Q: The target is a TPM domain-containing protein from Bacteroidales: MEAKSFLSVEECRNVIDAIAEAENNCSGEIRVNIANNAGENVMESAVNVFYSLGMDKTLRKNGVLFFIASEDRRFAVIGDEGINNVVPENFWNDVCALMIEYFKKEEFGAGLVAGIQKCGEKLAEFFPPVDNDIDELPNEIAYEDAK

The starting antibody, with HC and LC each numbered sequentially, is: VH: QVQLPESGPRLVKPSETLSLTCSVSGESINNRDYQWTWIRQHPGKGLEWIGNILNKEKPYYSPSLKTRLTISIDTSKNQFYLRLNSATAADTAVYYCARLRSRFGFTYAFDDDRNVWGQGTTVTVSS VL: DIVMTQSPLSLPVTPGEPASISCRSSQSLSSRFGPANLDWYLQKPGQSPQLLIYLTAVRASGVPDRFSGSGSGTYFTLKISRVEAEDVGVYYCMQSSLEQITFGQGTKVEIK

Predicted structure:
Amino acid sequence: MEAKSFLSVEECRNVIDAIAEAENNCSGEIRVNIANNAGENVMESAVNVFYSLGMDKTLRKNGVLFFIASEDRRFAVIGDEGINNVVPENFWNDVCALMIEYFKKEEFGAGLVAGIQKCGEKLAEFFPPVDNDIDELPNEIAYEDAK
Amino acid sequence: QVQLPESGPRLVKPSETLSLTCSVSGESINNRDYQWTWIRQHPGKGLEWIGNILNKEKPYYSPSLKTRLTISIDTSKNQFYLRLNSATAADTAVYYCARLRSRFGFTYAFDDDRNVWGQGTTVTVSS
Amino acid sequence: DIVMTQSPLSLPVTPGEPASISCRSSQSLSSRFGPANLDWYLQKPGQSPQLLIYLTAVRASGVPDRFSGSGSGTYFTLKISRVEAEDVGVYYCMQSSLEQITFGQGTKVEIK
């Protein structure tokens, strides 16, 4: 399935709204990137996109990237050091396991929303909003392909 | 669905070459993010990794077998191969081929991303 | 060389009770961005190994939710919340986070 048609218009809206809601309740940054293919290695591609989107430049190192390779039917969820230092050992696996239950049913938008909400709850716990907190990154879905 | 039958001689004489073929069906062996792997299990013992090919470029071999071992792949036949030179009775085992996820992939599939194993073939090395 | 050490090596169980198996690596399997590539297999008598858990904690398709995995770094655990008679066999952990793939020695689970 091609990256730009992976989510319906309604699903895209729901995902963007979930990002906005999660970021409204925390000082962290959440991005979704949908690529057609992940190249040779999905995690390496996700890390490369993380840096190309500038997600390493958050003040508290609390960016979270949802990386989807739509044609390869694989994904990764990665968080920077700030969030990794405070989450439980199994947190990322728990987020991904939740998302897989939706993805198995072809419910891709709902799966992303569920994952974003779970990350948002944890971000709100450890990185609550501060006065004059400003969204550092766009909430729009990115479509950068692996190189 | 993906299947990985092993084939080759079930009896090998000492000093000869143990040669096995894994035939991949249900998907292309060119598929990304997989290690095409040989594993063996001696009678009554645990699982032992023999070696693999990652992305069809460079094989990795168990240090204990490296000097006798060749793993290769033929994408046009959708097969990969094990050759173990100078066989001894200590090489008697059940041999499995497997499709394993890449060591570089801290990733999740949308659906079934299970490692897939062949049914195993017993190879006996004796005169 | 990396060593994967399982404990216990033999685990007699009573059906209906919980069970726990640990796997310790001689090197950290940690990553900045992701979980360890640590799998659990069950080999039932006369069968090839069957995947139960991958990437430390993800249940493979068709695996009952009584199976769960956890861990990070050098220490990993497989738990069975209520053991059933069909759960007998040898359980192996396997790491593939490093260049070499390494199996634990196996844990034989039997009904008491």

A: All structures and binding effects here are computed predictions, not measurements.

Q: LC P35 rests against the target's N93. What does P35Y do?

A: Predicted affinity decreases, and no reliable binding pose emerges. Tyrosine may be too bulky here, or CDR-L1 may need proline's rigidity.

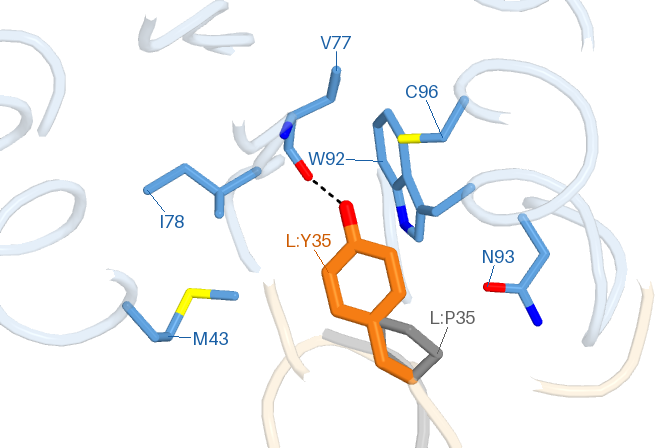
LC P35Y near target W92 and N93, with the old side chain gray, the new one orange and target residues blue. Here and below, any dashes link polar atoms that lie close in one sampled model; the text goes by what most predictions agree on, which may be fewer bonds.

Q: What about HC R101Y+F110Y? R101 has no stable contact, while F110 sits among the target's F6, I68, F75, F103 and F108.

A: This mutant is predicted to lose affinity, and its pose is uncertain. A hydroxyl may be unwelcome in that greasy pocket, though R101Y could also be responsible.

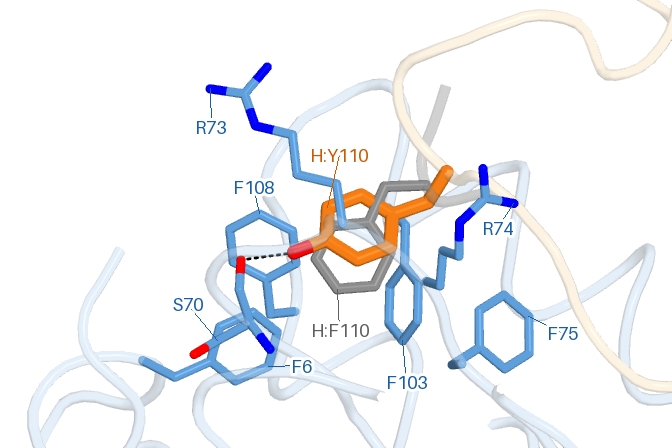
HC F110Y among target F6, F75, F103 and F108.

Q: Next is HC Y108E + LC R32T+F33I. Y108 lies against target F75, C96 and I100 and hydrogen-bonds to N93. R32 forms a salt bridge with D80, and F33 contacts V47 and I78.

A: Predicted affinity falls, with no dependable pose. Placing a charge on a hydrophobic patch while removing a salt bridge is plausibly costly.

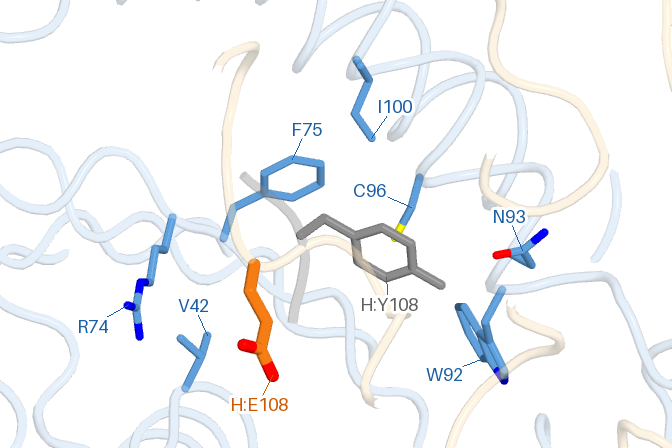
HC Y108E near target F75, C96 and I100.

Q: And HC G105F+F110M? G105 has no steady partner, and F110 fills the pocket by target F103.

A: The prediction is lower affinity and an unresolved pose. Losing glycine's flexibility could distort CDR-H3, but the replacements' effects cannot be separated.

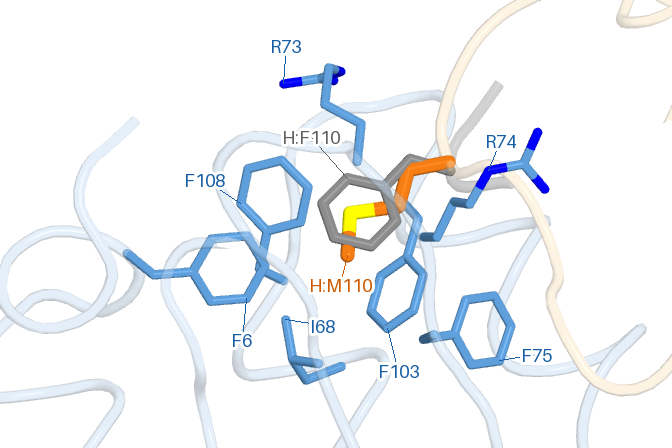
HC F110M among target F6, I68 and F103.

Q: What if HC Y108A alone removes the ring lying against target F75, C96 and I100?

A: Predicted affinity drops, and the complex cannot be placed reliably. Alanine is probably too small to cover that patch.

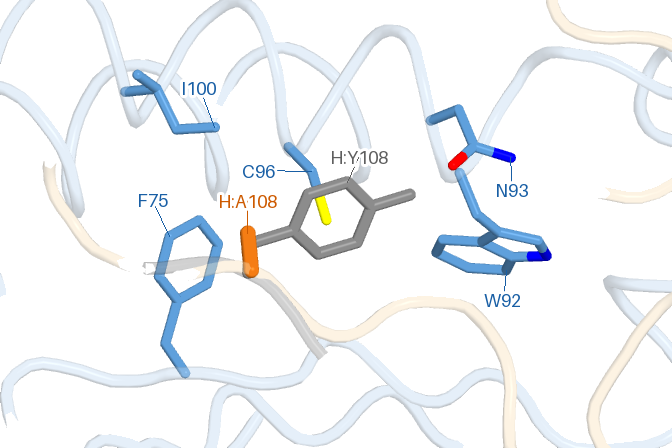
HC Y108A beside target F75, C96 and I100.

Q: HC F106 touches target M43, and Y108 also pairs its backbone with F75. How does F106V+Y108I fare?

A: Computed affinity decreases, without a trustworthy pose. Both replacements remain hydrophobic, so their smaller, beta-branched shapes may be the problem.

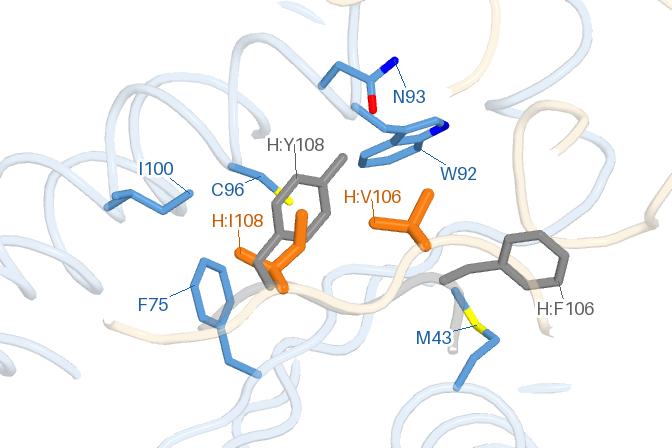
HC F106V+Y108I near target M43, F75 and C96.

Q: Consider HC R32I+T107H+A109G. R32 forms a salt bridge with target D72, T107 meets V42 and M43, and A109 grazes R73, R74, F75 and I100.

A: Affinity is expected to decrease, and no clear pose forms. The missing charge, a crowding histidine or a looser loop could each contribute.

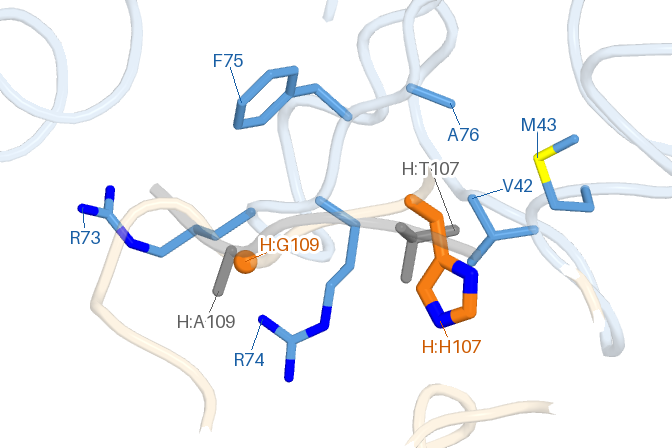
HC T107H+A109G near target V42, M43 and R74.

Q: How about HC Y108L + LC A36I? Y108 covers target F75, C96 and I100, while A36 makes no lasting contact.

A: Predicted affinity increases greatly, making this the parent sequence. L108 keeps the backbone pairing and the contacts with F75 and C96, and I36 adds a backbone hydrogen bond to N93. HC Y34 and T107 gain hydrogen bonds to R74, and LC S30 to E89. HC R32 loses its salt bridge, but an unfavorable approach of HC E57 to target E40 also disappears. Leucine may let the loop settle better, though neither replacement can be credited alone.

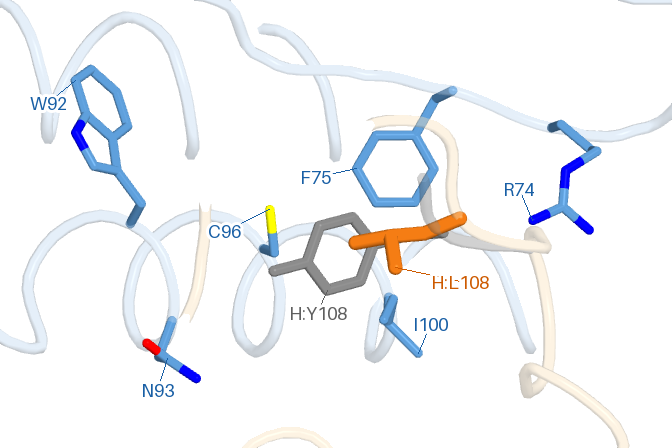
HC Y108L against target F75 and C96.

Q: LC L55 makes a backbone hydrogen bond with target N93. What happens with L55V?

A: A large decrease in predicted affinity follows, with no credible pose. A backbone bond doesn't readily explain this; perhaps leucine's shape helps position CDR-L2.

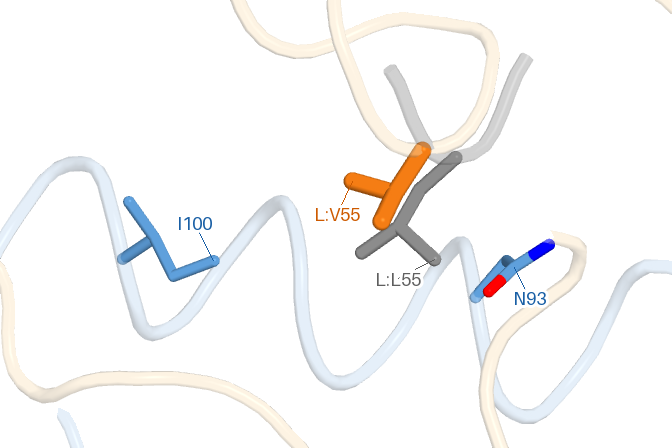
LC L55V near target N93 and I100.

Q: And HC F110T, where phenylalanine occupies the pocket of target F6, I68, F75, F103 and F108?

A: Predicted affinity decreases sharply. The pose shifts, T110 touches only K104, and HC Y34 loses its bond to R74. Threonine seems too small and polar to anchor the loop.

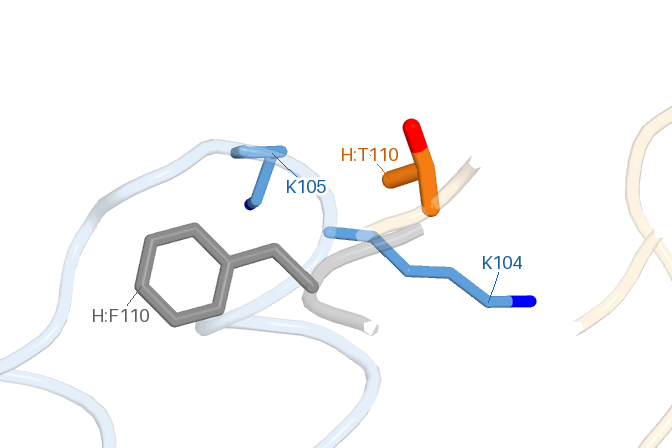
HC F110T near target K104 and K105, with the old binder overlaid on the new pose.

Q: HC L108 contacts target F75 and C96, and LC P35 lies against W92 and N93. What does HC L108K + LC P35A give?

A: Much lower predicted affinity, and an undetermined pose. Lysine, like glutamate earlier, brings charge to a nonpolar patch, and losing proline may add to the cost.

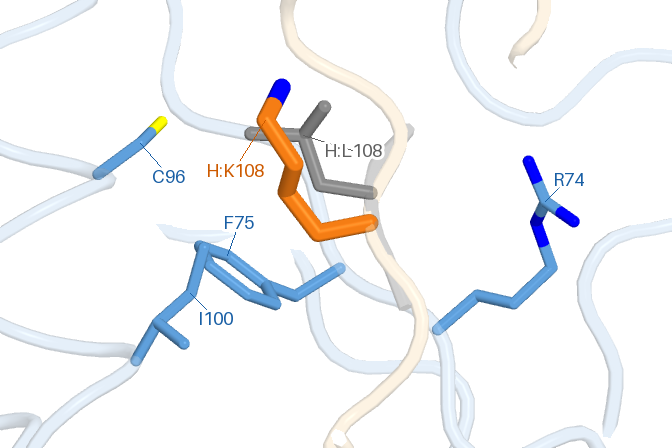
HC L108K near target F75, C96 and I100.

Q: Now take HC D33E+F110M + LC F33Y. D33 forms a salt bridge with target R74, F110 sits in its pocket, and F33 now only brushes N84.

A: Predicted affinity increases, and this mutant becomes the parent sequence. E33 keeps the salt bridge, M110 retains phenylalanine's contacts, and Y33 reaches M43, although LC R32 loses a salt bridge with E81. Methionine apparently suits the pocket, so the earlier decrease may reflect G105F or the different parent. No replacement is isolated as the cause of the gain.

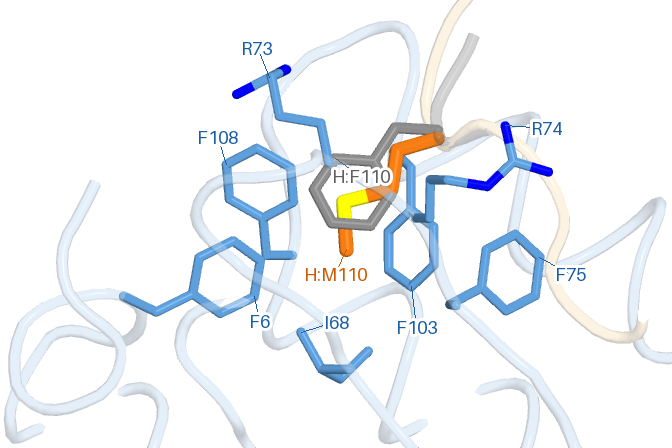
HC F110M surrounded by target F6, I68, F75, F103 and F108.

Q: What of HC F106G + LC S30L+I36L? F106 contacts target M43, S30 skims E89, and I36 has its backbone bond to N93.

A: Computed affinity falls steeply, leaving no convincing pose. Stripping away the F106 ring is a plausible cause, but the LC replacements may matter too.

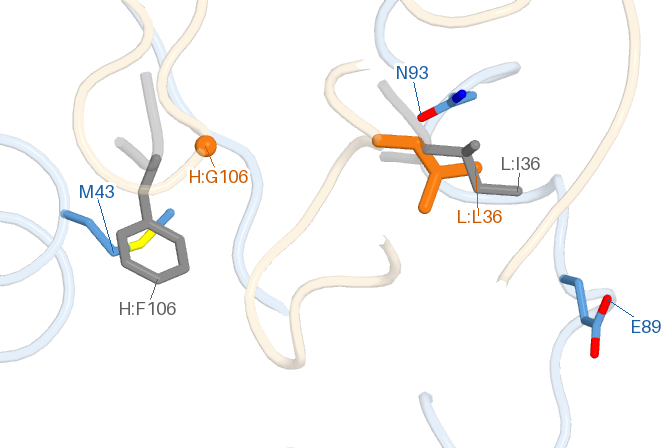
HC F106G and LC I36L near target M43, E89 and N93.

Q: In HC R32G+E33D+A109P, R32 lightly touches target E40, E33 contacts V42 and R74, and A109 grazes R73, R74, F75 and I100. The result?

A: Predicted affinity decreases. D33 keeps the salt bridge but leaves V42, G32 has no stable contact, and P109 touches what alanine did. HC Y34 loses its hydrogen bond to R74, which may explain the decline.

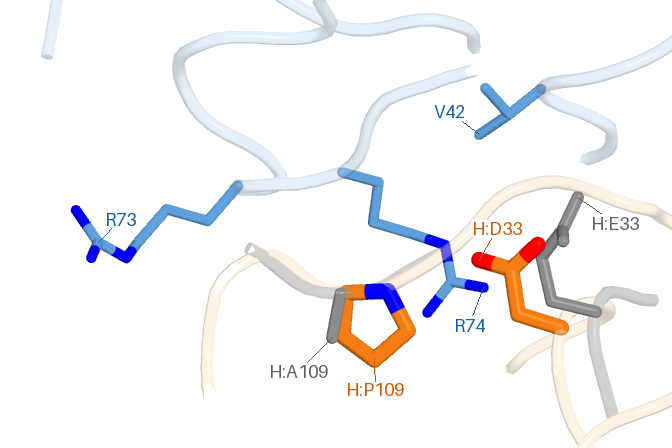
HC E33D+A109P near target V42, R73 and R74.

Q: And HC R32N+T107S + LC Y33L? R32 brushes target E40, T107 contacts V42 and F75 and hydrogen-bonds to R74, and Y33 meets M43.

A: Affinity goes down in the prediction, even though LC R32 regains its salt bridge with E81. N32 and L33 keep their predecessors' partners. S107 still bonds to R74 but loses F75, hinting that threonine's methyl group is useful.

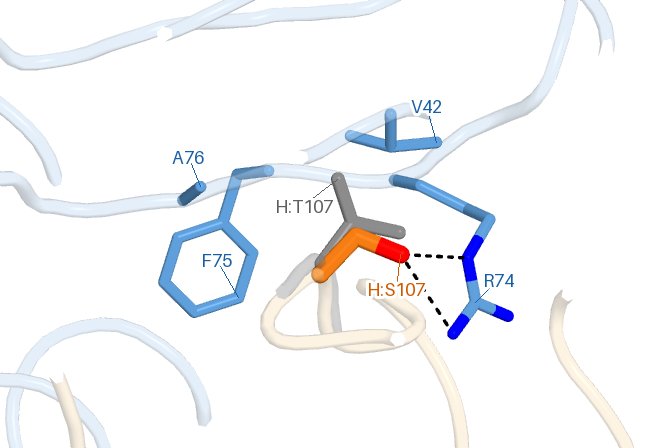
HC T107S near target V42, R74 and F75.

Q: HC R114 has no consistent contact with the target. What does R114P do?

A: It increases predicted affinity and is kept in the parent sequence. P114 makes no steady contact either, but HC D113 gains a salt bridge with target K104. Meanwhile HC D111 nears the like-charged E106, and HC E33 leaves V42. Proline probably acts indirectly, by shaping the base of CDR-H3.

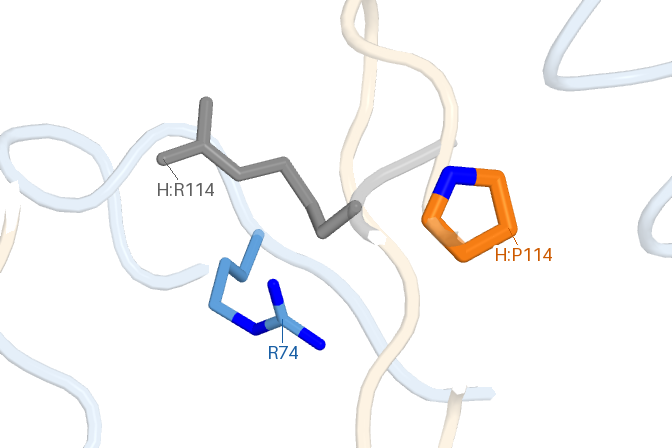
HC R114P with target R74.

Q: Which design is best overall?

A: The one carrying HC D33E+Y108L+F110M+R114P + LC F33Y+A36I, whose predicted affinity is far above the start's: VH: QVQLPESGPRLVKPSETLSLTCSVSGESINNREYQWTWIRQHPGKGLEWIGNILNKEKPYYSPSLKTRLTISIDTSKNQFYLRLNSATAADTAVYYCARLRSRFGFTLAMDDDPNVWGQGTTVTVSS VL: DIVMTQSPLSLPVTPGEPASISCRSSQSLSSRYGPINLDWYLQKPGQSPQLLIYLTAVRASGVPDRFSGSGSGTYFTLKISRVEAEDVGVYYCMQSSLEQITFGQGTKVEIK

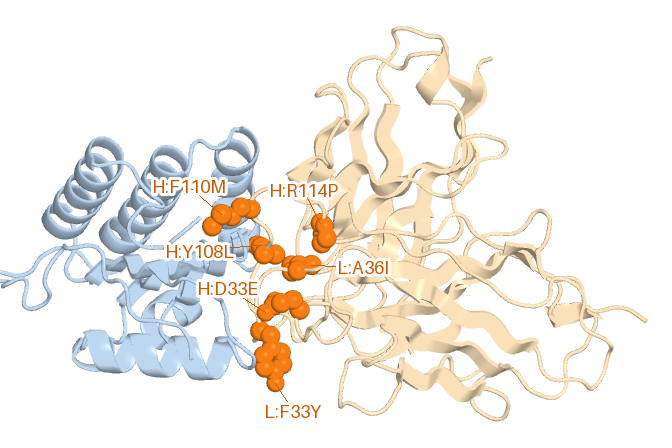
The final complex, target pale blue and binder pale orange, with side chains that differ from the start as orange spheres.

Q: What does this target want from a binder?

A: The predictions favor a CDR-H3 that pairs its backbone with target R73 and F75 and presents well-fitting hydrophobic side chains. That means methionine or phenylalanine at HC 110 for the pocket by F103, leucine at HC 108 against F75 and C96, and phenylalanine at HC 106 by M43, with proline at HC 114 behind them.

Around this core, they favor acidic HC E33, D111 and D113 facing target R74, R73 and K104 respectively, and HC Y34 and T107 hydrogen-bonding to R74. On the LC, they favor Y33 by M43, with P35, I36 and L55 around N93.

They disfavor threonine at HC 110, alanine at HC 108, tyrosine at LC 35 and valine at LC 55. Charge at HC 108 and smaller residues at HC 106 also look unfavorable, though these appear only alongside other replacements.